# A nanobody against a bacterial DUF6429 domain-containing protein

Our target was a bacterial DUF6429 domain-containing protein.

Target sequence: MEINTQRIDEAVLALLYLGLHERNRAWKGFDWDAMGRLHEKGFITDPVGKAKSVAFTEEGLQEARRVFELLFSR

Starting nanobody: QVQLQESGGGLVQAGESLRLSCAASGGTSSIGRMGWFRQAPGKEREFVASIIVSSGSSYAMDFVKGRFTISRDNSKNTLYLQMNSLKPEDTAVYYCAARDKDDDDSEYPLPYYWGQGTQVTVSS

Predicted starting complex, target first:
């Protein structure tokens, strides 16, 4: 079975958006590889570190909103 | 202070290609990521593609994937965007952007430095 990591990254980004707090932050709580790929793409701040949350970049928040609506709006 | 200057925009017909350039100067050793954004009239600025300076790893949004290619010439501090198979919906002002390297203690993303933009117009 071939796993579509792009779809995983979109789902994780959408769920980070669902948990949005303080305007642009979300708690770390997802697969480390997916979180790392989202950071590499430039969508969130580095998940490696002391903080319990990451922050969305401008492009990350824009994309998170898009994929959230794509996956969960009627 | 990092300064970015775009060039290469213009008027083209649908299906044609353009190559945008962005020359970076001033304090460029701290740059960790460069990218392209675009803004059509009446719309918010949207992310197109970016590249990590140290690794050369790049990412492009699905709406341009396979058509646009981002690249960088480290020796010239120049970022490129090769735009193939252009469509009228690609019409926008294209902005070069650069961001300093993240550090582990940052609670918020570092701000982008922005170029002045170059107009790309694709007629049908």
């Amino acid at each position: 079975m071939e796993i579509n990591t792009q779809r995983i990254d979109e789902a994780v980004l959408a769920l980070l958006y669902l948990g949005l707090h303080e305007r642009n932050r979300a708690w770390k709580g997802f697969d480390w590889d997916a979180m790392g790929r989202l950071h590499e793409k430039g969508f969130i701040t580095d998940p490696v570190g002391k903080a319990k949350s990451v922050a969305f970049t401008e492009e990350g928040l824009q994309e998170a909103r898009r994929v959230f609506e794509l996956l969960f709006s009627r | 202070q990092v300064q970015l200057q775009e060039s290469g925009g213009g008027l083209v017909q649908a299906g044609e290609s353009l190559r945008l350039s962005c020359a970076a100067s001033g304090g460029t050793s701290s740059i960790g990521r460069m990218g392209w954004f675009r803004q059509a009239p009446g719309k918010e600025r949207e992310f197109v593609a970016s590249i990590i300076v140290s690794s050369g790893s790049s990412y492009a949004m699905d709406f341009v994937k396979g058509r646009f290619t981002i690249s960088r010439d480290n020796s010239k501090n120049t970022l490129y965007l090769q735009m193939n198979s252009l469509k009228p919906e690609d019409t926008a002002v294209y902005y070069c952007a650069a961001r300093d390297k993240d550090d582990d203690d940052s609670e918020y993303p570092l701000p982008y430095y922005w170029g002045q933009g170059t107009q790309v117009t694709v007629s049908s």

Every structure and every effect on binding described here was predicted by computation, not measured.

## The CDR loops, from target Arg25 to Glu59

We begin with three replacements in the nanobody, Arg33Gln, Tyr108Gln and Pro109Tyr, numbering each chain sequentially. This trial ranked far lower than the starting design, our first baseline. In CDR1, Arg33 had hydrogen-bonded to the backbone of target His39 and Glu40. In CDR3, Tyr108 had rested against target Asn24 and Arg25, and Pro109 against target Thr45 and Thr57. The variant could not be placed reliably, so we could not tell which change mattered.

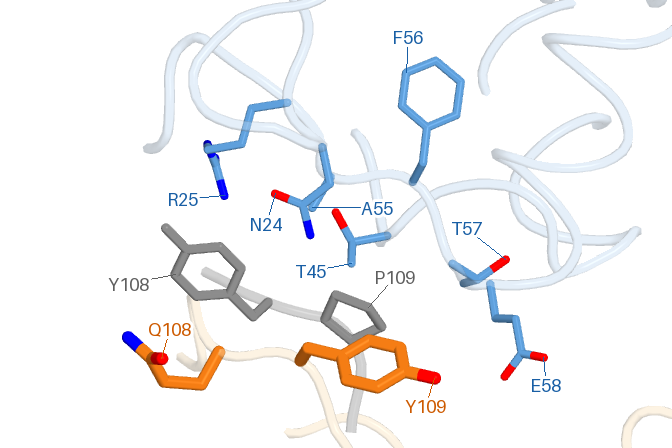
Pro109Tyr and Tyr108Gln are overlaid on the earlier pose, with old side chains gray, new ones orange, and target residues, including Asn24, Arg25, Thr45 and Thr57, blue. Dashes in these pictures mark polar contacts in a single prediction; the discussion ignores those that don't recur across predictions.

The second trial combined Ser50Thr and Ile52Arg in CDR2 with Asp105Ser and Ser106Gly in CDR3, and it ranked higher. Consider position 52: isoleucine had simply lain against target Glu40, whereas arginine kept that packing and added a salt bridge. Thr50 settled against target Lys41, which serine had only grazed. Ser105 brushed target Ala51, and the Gly106 backbone gained a hydrogen bond to target Arg25. The charge pair was a plausible contributor, but all four replacements came together, and all entered the baseline.

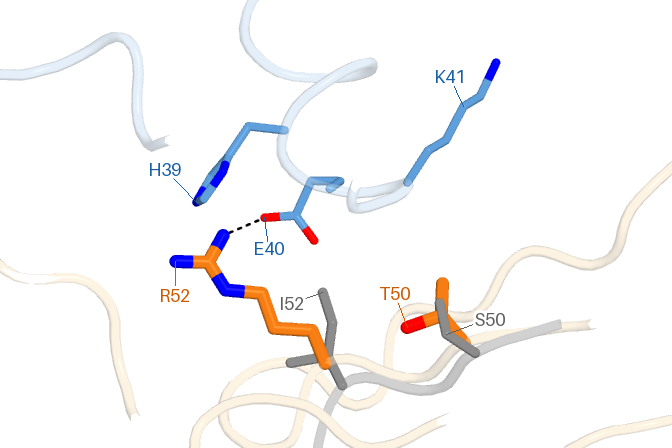
Ile52Arg and Ser50Thr are shown with target His39, Glu40 and Lys41.

Next came Arg33Trp, Arg99Tyr, Gly106Thr and Tyr108Met, a set predicted to be strongly deleterious. In the baseline, Arg99 of CDR3 formed a salt bridge with target Glu59, which a neutral tyrosine could not reproduce. The other replacements altered residues that had held target Asn24, Arg25, His39 and Glu40. No trustworthy complex emerged to show what the new side chains did.

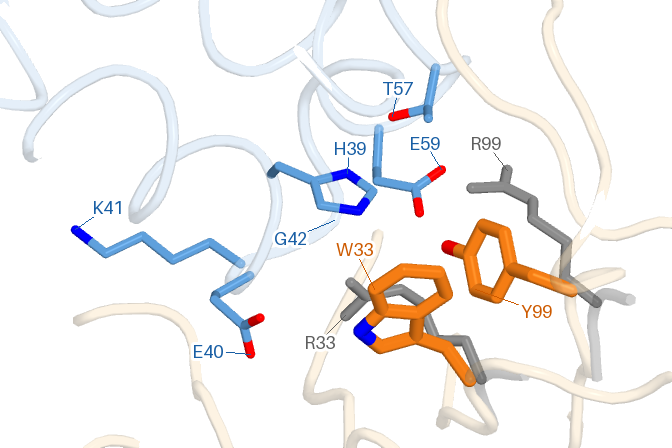
Arg33Trp and Arg99Tyr are laid onto the earlier pose near target His39, Glu40, Thr57 and Glu59.

With Ser55Lys, Tyr59Ala, Arg99Tyr and Tyr112Trp, the design ranked far lower. In CDR2, Ser55 had hardly reached the target, but Tyr59 had covered target Lys41 and Phe43, a surface alanine was probably too small to span. Arg99 and Tyr112 had both engaged target Glu59. Disturbing two partners of one carboxylate may have been costly, though the variant's placement was too uncertain to say.

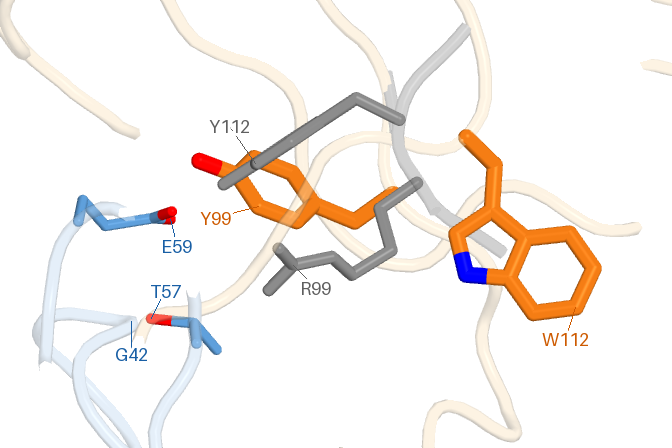
Tyr112Trp and Arg99Tyr are superimposed on the earlier pose beside target Gly42, Thr57 and Glu59.

The fifth trial paired Arg52Gln with Arg99Thr and was predicted to be deleterious. Gln52 still lay against target Glu40 and hydrogen-bonded to its backbone, but the salt bridge was gone. Thr99 made no lasting contact. Notice how the nanobody rearranged: among other shifts, its Arg33 left the backbone of target His39 and Glu40 and took over the salt bridge to target Glu59. That suggested this acid favored a positive partner nearby.

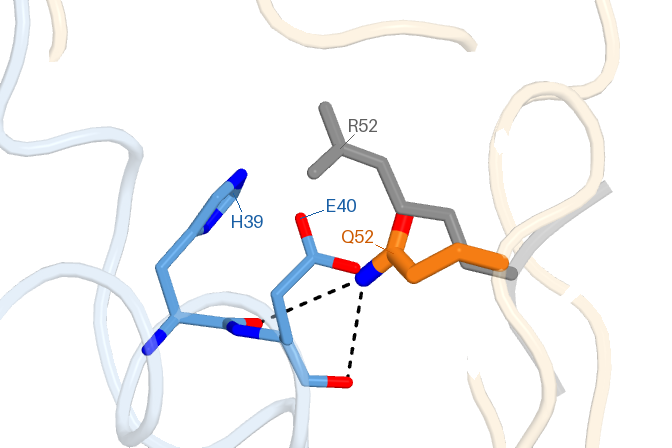
Arg52Gln is shown beside target His39 and Glu40.

## CDR3 and the surface around target Thr57

Thr50Ser, Leu110Ile and Pro111Ile together ranked higher. Leu110 had made no consistent contact, but in a shifted pose Ile110 packed against target Thr45 and Thr57, whose methyl groups could suit a branched hydrocarbon. Arg99 gained a hydrogen bond to the backbone of target Gly42, and Tyr112 one to that of target Glu58, while a few contacts lapsed, including Pro109's with target Thr57. Ile111 had no steady partner, and the restored Ser50 only skimmed target Lys41. The benefit may have come from this reseating as a whole, and all three replacements were carried forward.

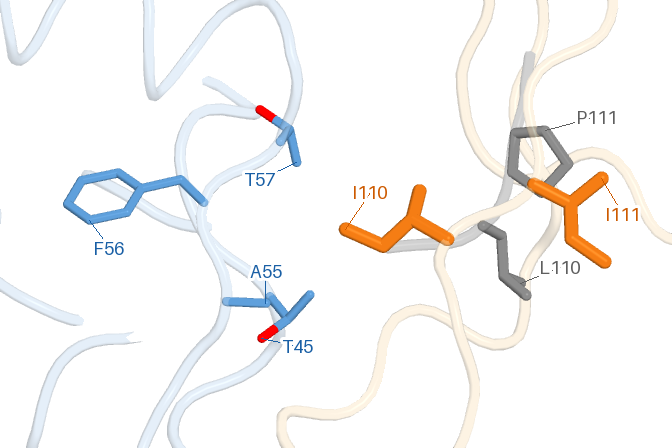
Leu110Ile and Pro111Ile appear with target Thr45, Ala55, Phe56 and Thr57.

For Arg99Tyr, Asp104Gln, Ser105His and Tyr112Leu, the prediction was strongly deleterious. Asp104 and Ser105 had touched the target only lightly, whereas Arg99 and Tyr112 had between them held target Gly42, Thr57, Glu58 and Glu59. Losing the arginine's charge and the tyrosine's hydroxyl seemed the likelier cause, although there was no dependable pose to check.

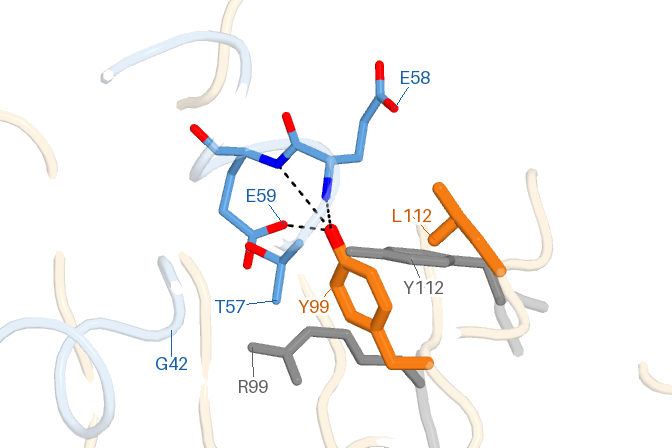
Arg99Tyr and Tyr112Leu are shown with target Gly42, Thr57, Glu58 and Glu59.

The eighth trial, Arg33Gln, Asp104Phe and Tyr112Ile, ranked far below the baseline. Arg33 had bonded to the backbone of target Glu40 and leaned on target Gly42, and isoleucine at 112 offered neither tyrosine's ring nor its hydroxyl. The new contacts could not be read with confidence, but keeping Arg99 was evidently not enough.

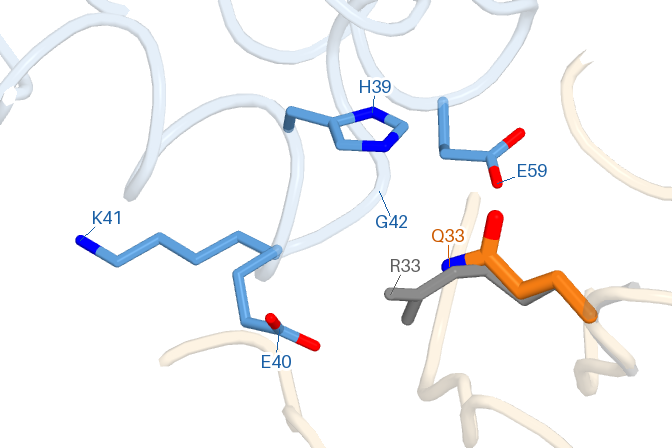
Arg33Gln is overlaid on the earlier pose among target His39, Glu40, Lys41, Gly42 and Glu59.

What about Ser57Arg with Arg99Lys? This pair ranked lower. Nanobody position 57 barely reached target Glu40 with either side chain. Lys99 kept the salt bridge to target Glu59 and the packing against target Thr57, but lost the hydrogen bond to the backbone of target Gly42. We might infer that charge was only part of the job, since arginine's broad guanidinium group could more readily serve two acceptors at once.

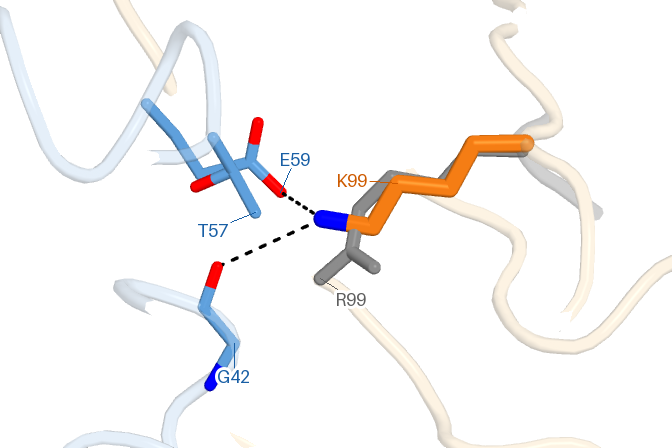
Arg99Lys appears beside target Gly42, Thr57 and Glu59.

## The target stretch from His39 to Asp46

The combination of Arg33Phe, Asp103His and Asp104Lys was predicted to be roughly neutral. Phe33 gave up the bond to the backbone of target Glu40 but lay against target Lys41 and Gly42. Where the two aspartates had made only glancing contact, His103 packed against target Thr45 and formed a backbone-to-backbone hydrogen bond with target Asp46, and Lys104 made a salt bridge to the same acid. Arg52 also picked up bonds to the backbone of target His39 and Glu40. Gains and losses may have cancelled, and the baseline stayed as it was.

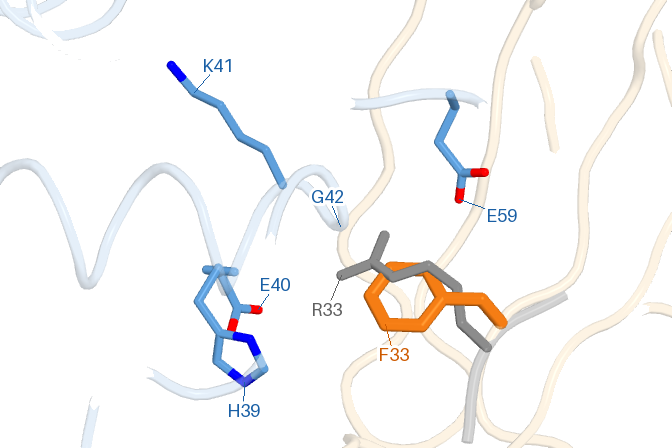
Arg33Phe is shown with target His39, Glu40, Lys41, Gly42 and Glu59.

Asp100Asn and Asp103Tyr, both in CDR3, were predicted to be beneficial and joined the baseline. Neither new side chain contacted the target steadily, although the nanobody's Asp102 gained a hydrogen bond to the backbone of target Asp46. Removing two negative charges from an acidic loop might have eased repulsion, but the direct contacts did not explain the result.

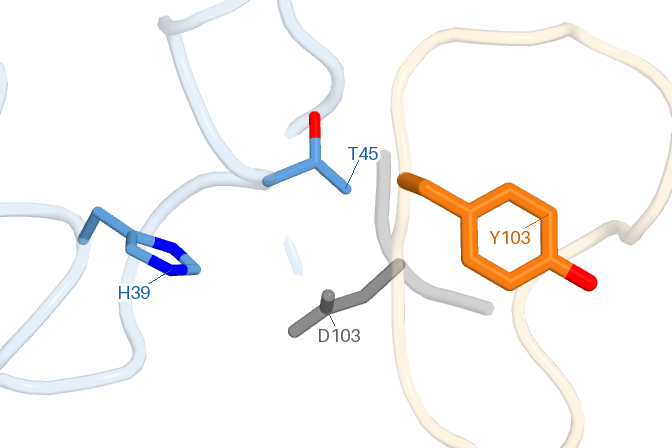
Asp103Tyr is shown with target His39 and Thr45.

## Target Lys28, Gly42 and the helix at Glu58 and Glu59

The twelfth trial brought Asp104Gly and Tyr112Thr, and it ranked far lower. In the baseline, Asp104 now formed a salt bridge with target Lys28; glycine merely brushed target Asp46 and Val48. Thr112 kept none of tyrosine's packing or hydrogen bonds with target Glu58 and Glu59, presumably for lack of reach. The effect spread, too: Arg33 and Arg99 lost their bonds to the backbone of target Lys41 and Gly42, respectively. Either replacement could have contributed.

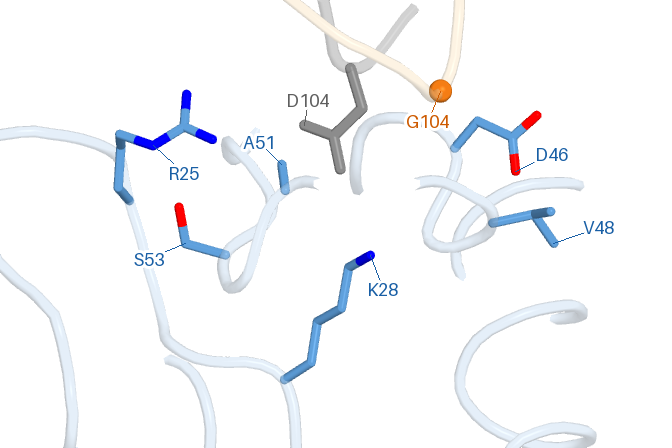
Asp104Gly appears with target residues including Lys28, Asp46 and Val48.

Taken together, Arg33Glu, Ser57His, Ile110Asn and Tyr112Arg were predicted to be strongly deleterious. Without a credible pose, we could reason only from the old contacts. Glutamate could not donate hydrogen bonds as Arg33 had to the backbone of target Glu40 and Lys41. Asparagine put a polar group where Ile110 had met the target's two threonines. And a positive charge at 112, replacing a tyrosine beside two target glutamates, did not rescue the set.

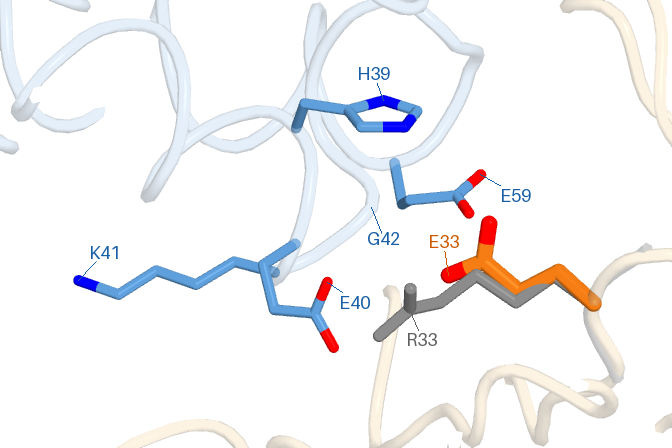
Arg33Glu is laid onto the earlier pose near target Glu40, Lys41, Gly42 and Glu59.

Then came Arg33His and Arg99Ser, which ranked far lower. These two arginines had together bonded to the target backbone from Glu40 through Gly42, with Arg99 also pairing with target Glu59. Recall that Arg33 had stepped in when position 99 became threonine. Replacing both perhaps left no such fallback, though the modelled complex was too uncertain to confirm it.

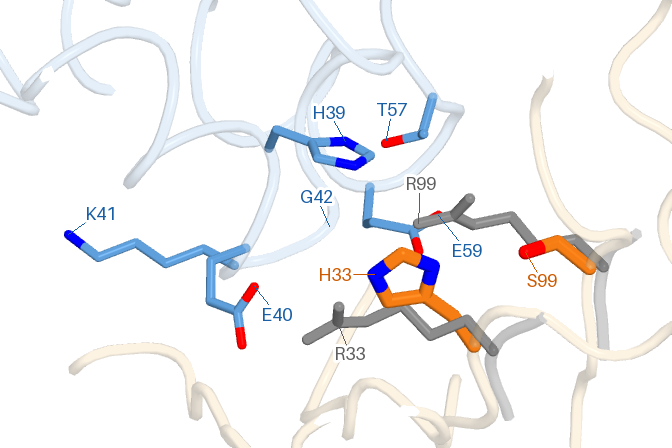
Arg33His and Arg99Ser are shown with target His39 through Gly42, Thr57 and Glu59.

A trial of Arg33Lys, Ser55Leu and Tyr112Gln also ranked far lower. Ser55 had no regular contact to lose. Lysine kept the charge at 33 but offered fewer ways to bond to the target backbone, and glutamine lacked the ring that Tyr112 had laid against target Glu58 and Glu59. Both were plausible causes, and no reliable structure separated them.

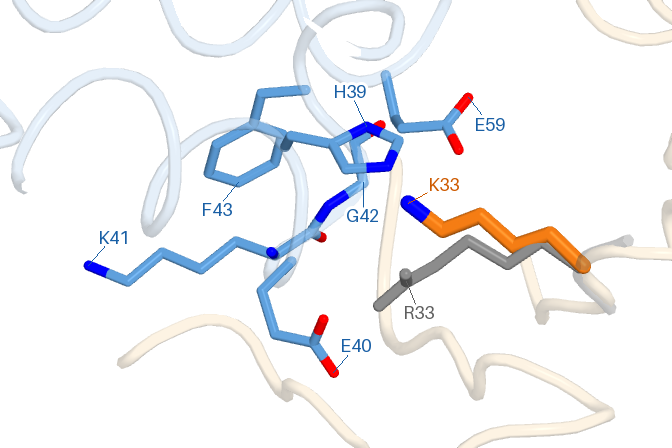
Arg33Lys is superimposed on the earlier pose beside target His39 through Phe43 and Glu59.

Ser105Asp with Ile110Val was predicted to be deleterious. Valine, one carbon smaller, only grazed target Thr45, Ala55 and Phe56, where isoleucine had packed against target Thr45 and Thr57. Asp105 gained just faint contact with target Lys50 and Ala51, and framework Arg45 lost its backbone hydrogen bond to target Gln62. Looser packing may have been responsible, as may the extra negative charge on CDR3.

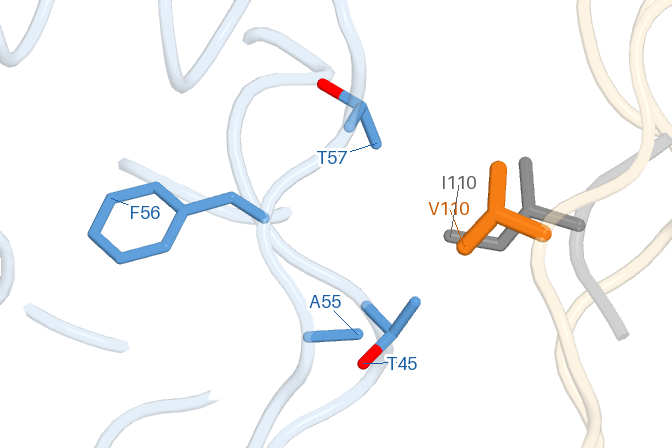
Ile110Val appears with target Thr45, Ala55, Phe56 and Thr57.

## The whole interface

The best design was the baseline set in the eleventh trial, and it ranked far higher than the start. It carried Ile52Arg, Asp100Asn, Asp103Tyr, Asp105Ser, Ser106Gly, Leu110Ile and Pro111Ile.

Final nanobody: QVQLQESGGGLVQAGESLRLSCAASGGTSSIGRMGWFRQAPGKEREFVASIRVSSGSSYAMDFVKGRFTISRDNSKNTLYLQMNSLKPEDTAVYYCAARNKDYDSGEYPIIYYWGQGTQVTVSS

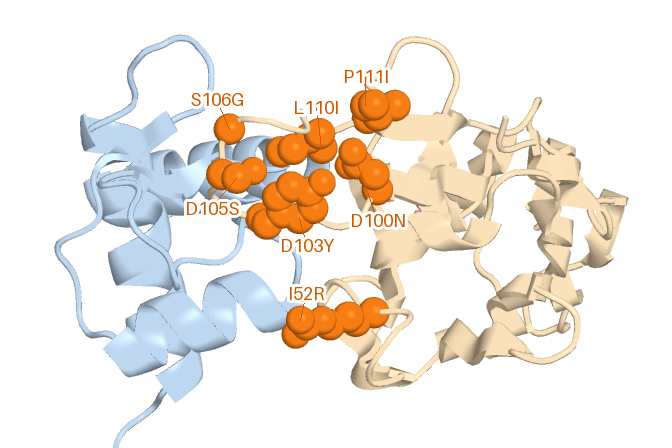
The whole final complex is shown with the target pale blue, the nanobody pale orange, and side chains that differ from the start as orange spheres.

So what did this target want from a binder? The predictions favored arginine at 99 and tyrosine at 112, gathered around target Glu59 and also bonding to the target backbone. Every trial that replaced either ranked lower, although neither was ever changed alone. They also favored arginine at 52 opposite target Glu40, and isoleucine at 110 against target Thr45 and Thr57. At 33, arginine suited the exposed target backbone; phenylalanine was tolerated in one combination, while every other replacement there belonged to a set that ranked far lower.

Around that core, the favored design kept Phe37, Phe47 and Tyr59 as aromatic cover for target Lys41, Phe43 and Glu59. Its CDR3 was less acidic than at the start, yet retained Asp102 and Asp104, which had partners in the target's Asp46 backbone and Lys28. The predictions argued against shortening the central side chains, against adding unpaired negative charge to CDR3, and against assuming that a close relative, such as lysine for arginine or valine for isoleucine, would make the same contacts.